The target is the tRNA threonylcarbamoyladenosine biosynthesis protein TsaE from Nevskiaceae.

Target sequence: MTAAAVLPMALADAAETERLGAVVAAALRAAPVGVIELRGPLGAGKTTFARGLLHALGVEGIVRSPTYTLMEPYVLAAGTVLHMDLYRLVDPEEWWQLGTDSYPPEQTLWLVEWPEQAGGLLPAARLSIELAHRGGARGAELRGEPALLKAIAEIAELPLQFV

Starting minibinder: MTEQEKRDFDTTIKKLAAAQEYLYQQMEKKDEKLKNPNLSEEARKQLEKDIAEEAEAVERVHEAMMAVLDEKRRKARQ

All structures and binding effects described here are computed predictions, not measurements.

## Variant 1: positions 28 and 69

Predicted affinity after Glu28Tyr and Leu69Asp stands far below that of the reference, the starting binder. Glu28, in the binder's first helix, lies against target Ile62 and forms a salt bridge with target Arg64. Leu69, in the second helix, rests on target Tyr87 and Arg88. The replacements remove a complementary charge and make a nonpolar contact charged. Either could be costly, but the variant yields no reliable complex to inspect.

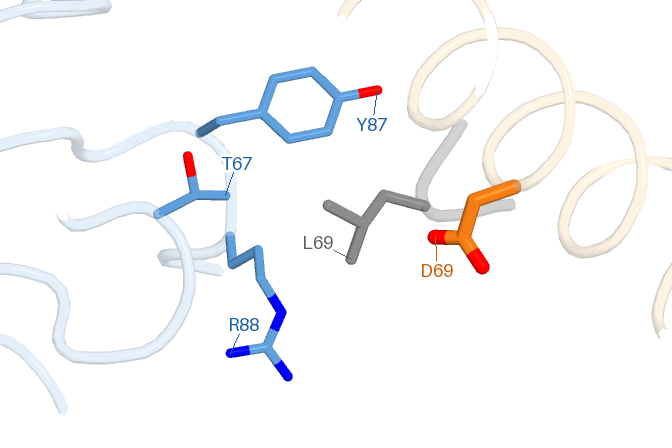
Leu69Asp near target Tyr87 and Arg88, with the old side chain gray, the new one orange and target residues blue. Each close-up shows one of several predicted models, with close polar atoms joined by dashes; the text counts only contacts that most of the models share.

## Variant 2: positions 24 and 66

Tyr24Glu with Met66Trp makes predicted binding much weaker. Tyr24 covers target Ile62 and Arg64 and hydrogen-bonds to the backbone of target Ser65, while Met66 nestles against target Leu42, Tyr87 and Trp114. Glutamate lacks the broad ring, and tryptophan may be too bulky, although the placement of both is uncertain.

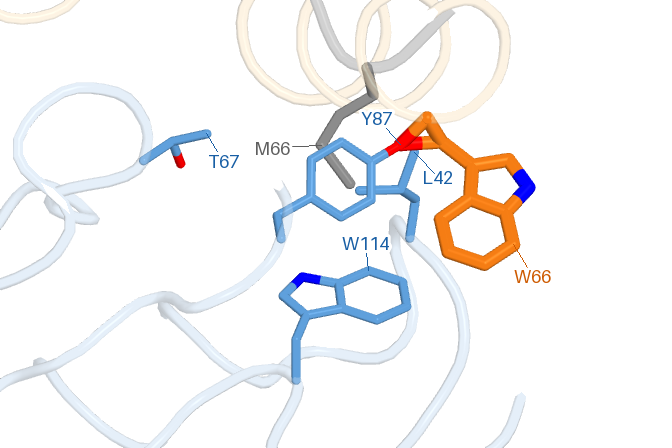
Met66Trp beside target Leu42, Tyr87 and Trp114.

## Variant 3: positions 24 and 70

The Tyr24Asp and Asp70Gln variant is predicted to be severely impaired in binding. Asp24 only grazes target Ile62 and Arg64 and loses the backbone hydrogen bond. The binder's Glu21 and Glu28 also lose their salt bridges to Arg64, suggesting that the tyrosine supports its neighbours. Gln70, like the aspartate before it, makes only marginal contact.

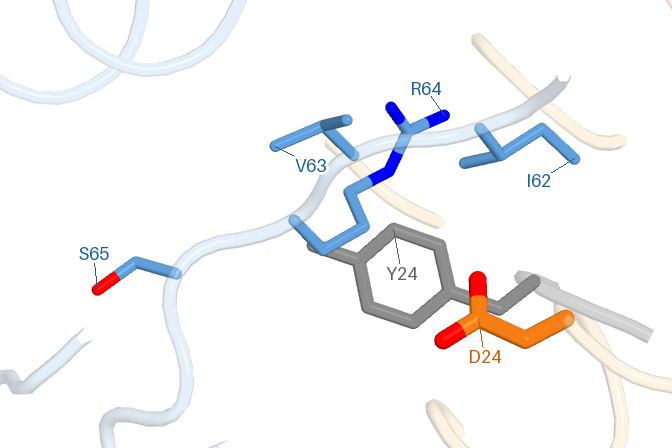
Tyr24Asp beside target Ile62, Arg64 and Ser65.

## Variant 4: positions 17 and 65

The Ala17Tyr and Met65Trp variant probably binds worse, by prediction. Both original residues touch target Tyr68. Tyr17 still does, but Trp65 turns to target Thr67, Tyr87 and Arg88. Although contacts appear elsewhere, binder Ile13 leaves Tyr68 and Tyr24 loses its hydrogen bond, so the added bulk may unsettle the fit.

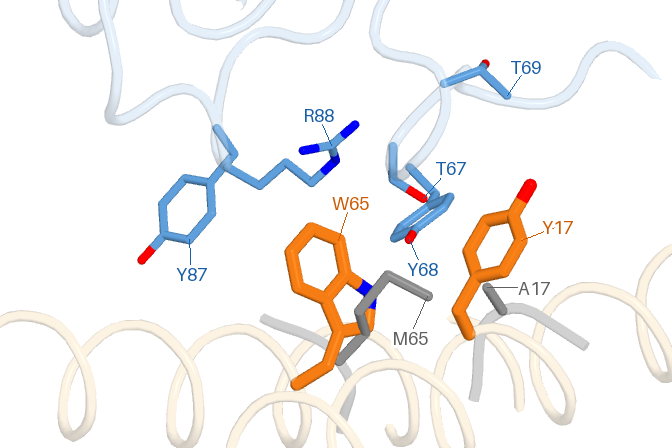
Ala17Tyr and Met65Trp among target Thr67, Tyr68, Tyr87 and Arg88.

## Variant 5: positions 24 and 28

If Tyr24His and Glu28Asp are introduced, the predicted verdict is a large impairment. No dependable binding geometry emerges. Both side chains become shorter and may no longer reach across target Ile62 and Arg64, even though a ring and a negative charge remain.

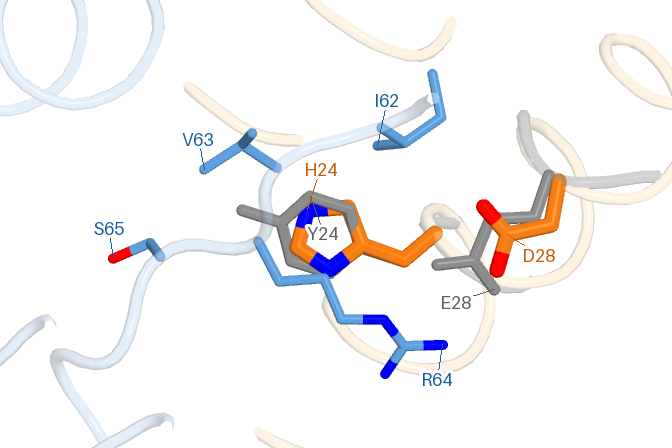
Tyr24His and Glu28Asp, laid onto the reference pose, near target Ile62 and Arg64.

## Variant 6: positions 13 and 24

With Ile13Trp and Tyr24Lys, the variant is expected to bind far more weakly than the reference. Tryptophan enlarges a side chain that leans on target Tyr68, and lysine replaces the ring beside target Arg64 with a like charge. Crowding and repulsion are plausible, but the modelled complex is too uncertain to show either.

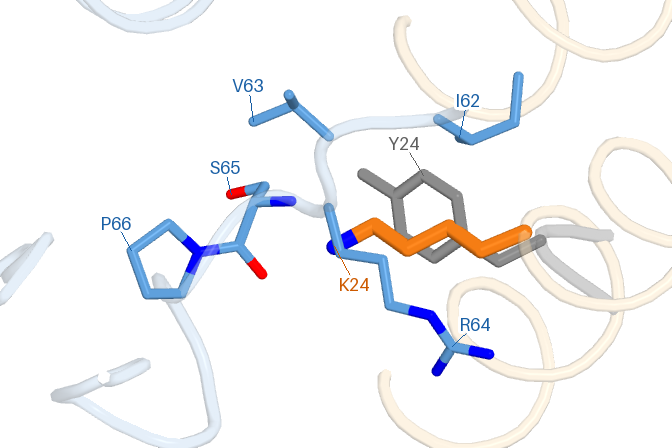
Tyr24Lys, laid onto the reference pose, near target Ile62, Arg64 and Ser65.

## Variant 7: positions 65 and 73

Computed affinity after Met65Gln and Arg73Trp falls well below that of the reference. Gln65 merely brushes target Tyr68, where methionine made firm contact. Arg73, in the second helix, hydrogen-bonds to both the backbone and side chain of target Tyr87. Trp73 lies against Tyr87 and target Val90 but makes neither bond, an apparently poor exchange.

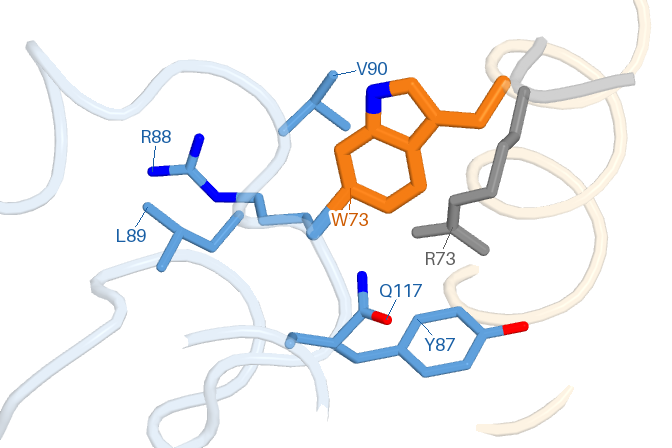
Arg73Trp beside target Tyr87 and Val90.

## Variant 8: positions 14 and 73

Lys14Ile with Arg73Tyr weakens predicted binding. The shorter Ile14 nearly loses the lysine's contact with target Tyr68. Tyr73 hydrogen-bonds to the backbone of target Arg88 and touches Val90, but gives up the bonds to Tyr87. The new contacts seem not to repay the losses.

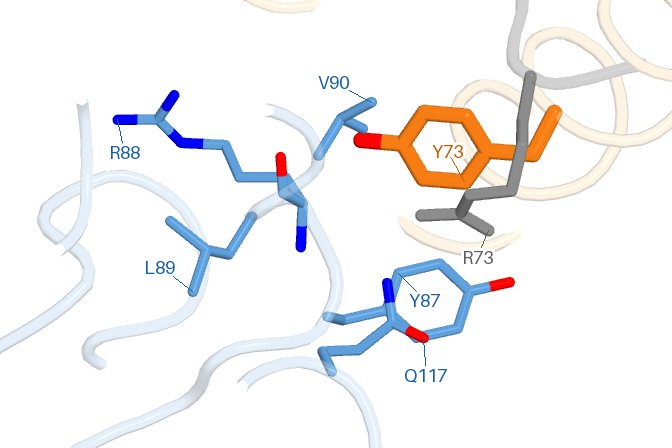
Arg73Tyr beside target Tyr87, Arg88 and Val90.

## Variant 9: positions 17 and 63

In predicted binding, the Ala17Val and Glu63Leu variant is impaired. Val17 keeps the contact with target Tyr68, and Leu63 meets target Leu42 more fully than glutamate did. However, binder Met65 loses Tyr68. As with Ala17Tyr, a larger residue at 17 may disturb the group around that ring, though neither variant isolates the effect.

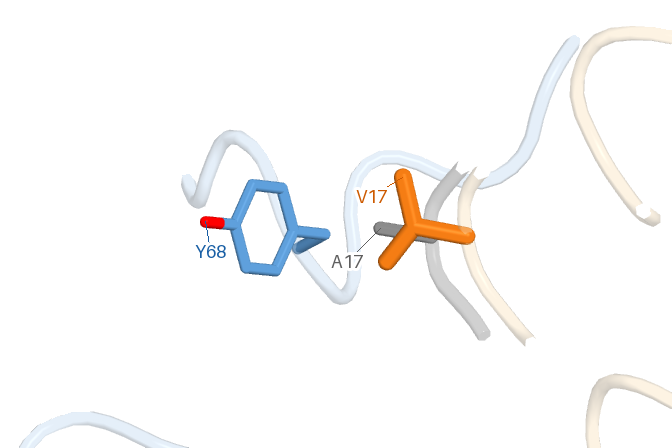
Ala17Val beside target Tyr68.

## Variant 10: positions 66 and 70

The Met66Glu and Asp70Glu variant probably binds much worse, according to the modelling. Glu66 keeps contact with target Leu42, loses Tyr87 and Trp114, and brings its negative charge close to target Asp85. Repulsion and lost aromatic contacts likely outweigh the hydrogen bond that Glu70 gains to Tyr87.

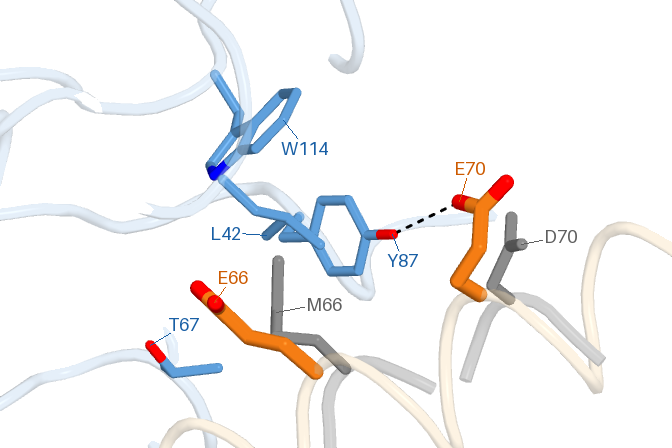
Met66Glu and Asp70Glu near target Leu42, Tyr87 and Trp114.

## Variant 11: positions 27 and 73

Introducing Met27Tyr and Arg73Leu brings a large predicted impairment. Tyrosine puts a rigid ring where flexible methionine meets target Ile62, and leucine cannot make the arginine's hydrogen bonds to target Tyr87. Without a credible pose, the cause remains open.

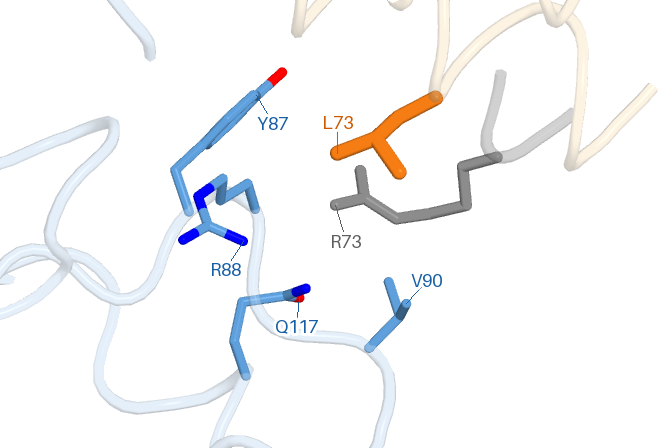
Arg73Leu near target Tyr87 and Arg88.

## Variant 12: positions 21 and 69

Set against the reference, the Glu21Arg and Leu69Ser variant is predicted to bind more weakly. Charge reversal at 21 removes a salt bridge to target Arg64, and binder Tyr24 loses its hydrogen bond. Ser69 still touches target Tyr87 and Arg88, though with less nonpolar surface. Gains at target Thr67 and Leu42 apparently fail to compensate.

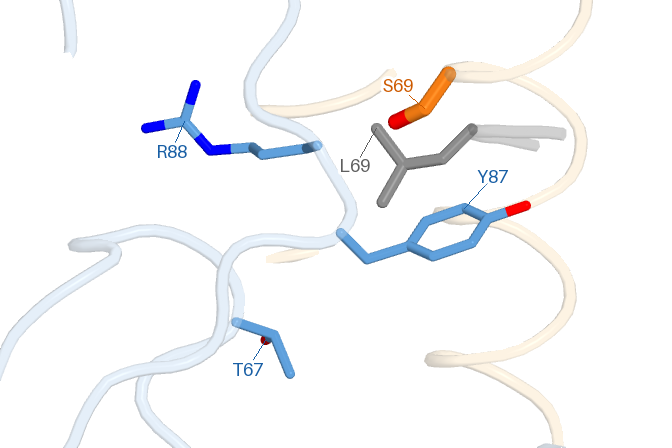
Leu69Ser beside target Tyr87 and Arg88.

## Variant 13: positions 55 and 66

Predicted affinity after Ala55Glu and Met66His stands above that of the reference. Ala55, in the second helix, has no steady partner, whereas Glu55 reaches target Arg51 to form a salt bridge. His66 keeps the methionine's contacts with target Leu42, Tyr87 and Trp114, perhaps because it is smaller than tryptophan and lacks glutamate's negative charge. Binder His62 also gains a hydrogen bond to target Thr67. The credit cannot be divided, and both replacements enter the new reference.

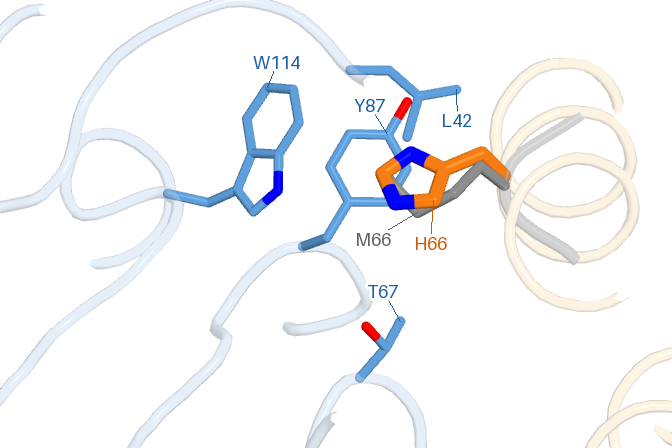
Met66His among target Leu42, Tyr87 and Trp114.

## Variant 14: positions 21 and 70

Glu21Asp with Asp70Met makes computed binding much weaker. Asp21 preserves the salt bridge to target Arg64. In the current reference, Asp70 hydrogen-bonds to target Tyr87, and Met70 offers only nonpolar contact instead. That loss may matter, but the contacts do not readily explain so large a drop.

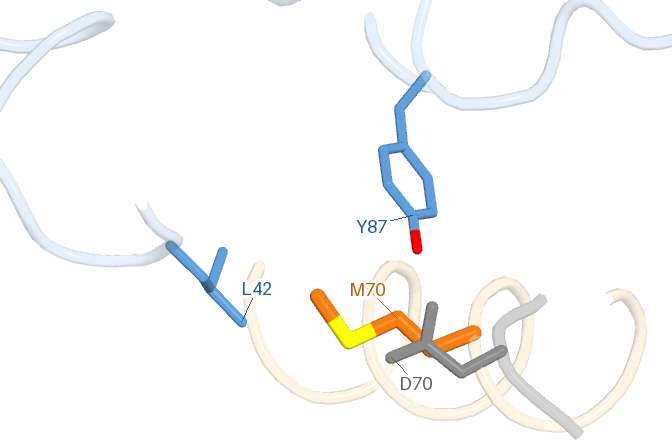
Asp70Met near target Leu42 and Tyr87.

## Variant 15: positions 21 and 62

Predicted binding is improved in the Glu21Asp and His62Ile variant. Asp21 again pairs with target Arg64. Binder Ile62 gives up the histidine's hydrogen bond to target Thr67 and makes only light contacts. Elsewhere, binder Gln20 gains a hydrogen bond to the backbone of target Ser65, Tyr24 settles against that serine, and Glu63 meets target Leu42, while Met65 and Arg73 lose some contact. The benefit may therefore be an indirect adjustment of fit. Both replacements are carried forward, and the tolerance of Asp21 here casts suspicion on Met70 in the preceding variant.

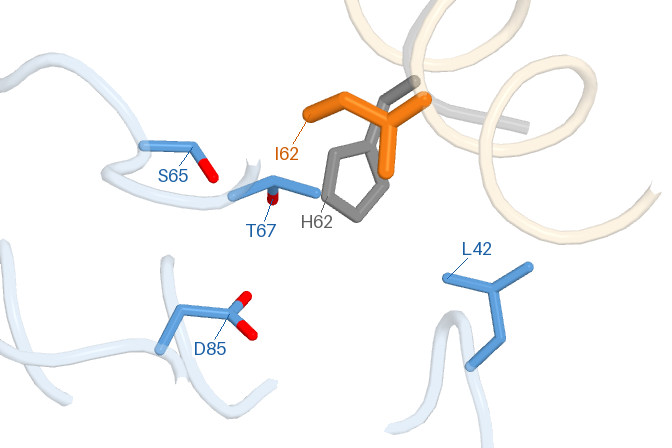
His62Ile near target Leu42, Ser65 and Thr67.

## Variant 16: positions 24 and 27

The Tyr24Ser and Met27Tyr variant probably binds far worse, by prediction. Both original residues cover target Ile62, and both replacements leave it as the binder shifts. Ser24 hydrogen-bonds to the backbone of target Val63 instead of Ser65, and Tyr27 moves to target Arg51. Binder Glu28 loses its salt bridge and Gln20 its hydrogen bond, again suggesting that Tyr24 helps hold the first helix in place.

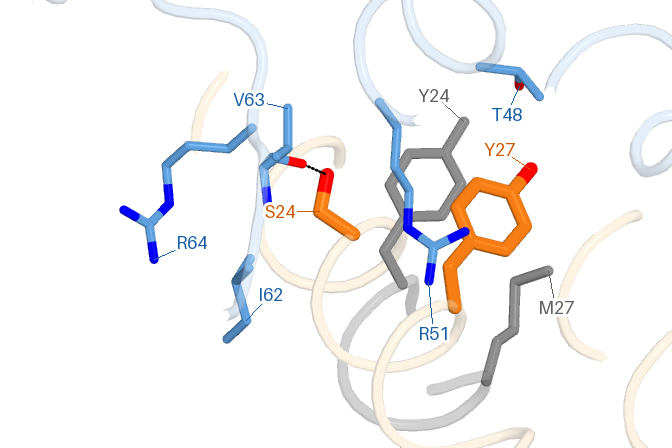
Tyr24Ser and Met27Tyr near target Arg51, Ile62, Val63 and Arg64, with the old binder laid onto the new pose.

## What the target wants

The best design is variant 15, carrying Glu21Asp, Ala55Glu, His62Ile and Met66His. Its interface is confidently modelled, and its predicted binding is far better than that of the starting binder.

Final sequence: MTEQEKRDFDTTIKKLAAAQDYLYQQMEKKDEKLKNPNLSEEARKQLEKDIAEEEEAVERVIEAMHAVLDEKRRKARQ

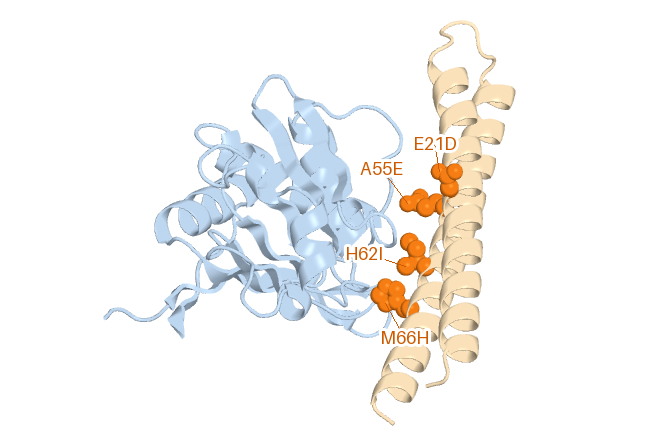
The final complex, with the target pale blue, the binder pale orange and side chains that differ from the start as orange spheres.

On the binder's first helix, the predictions favor tyrosine at 24, spanning target Ile62, Arg64 and Ser65. Acidic residues at 21 and 28 pair with Arg64, Gln20 bonds to the Ser65 backbone, and Met27 adds cover for Ile62. Target Tyr68 appears to suit modest nonpolar partners: Ile13, Ala17 and, from the second helix, Met65.

On the second helix, they favor glutamate at 55 for target Arg51, together with a medium-sized residue such as histidine at 66 against target Leu42, Tyr87 and Trp114. Isoleucine at 62 is favored in combination with Asp21. Leu69 supplies nonpolar contact with target Tyr87 and Arg88, while Asp70 and Arg73 hydrogen-bond to Tyr87.

The predictions discourage replacing Tyr24 or Arg73, placing positive charge beside target Arg64 or negative charge near target Asp85, and adding bulk around target Tyr68. Because every variant changes two residues, these preferences are inferred from combinations, with the most consistent support for keeping Tyr24.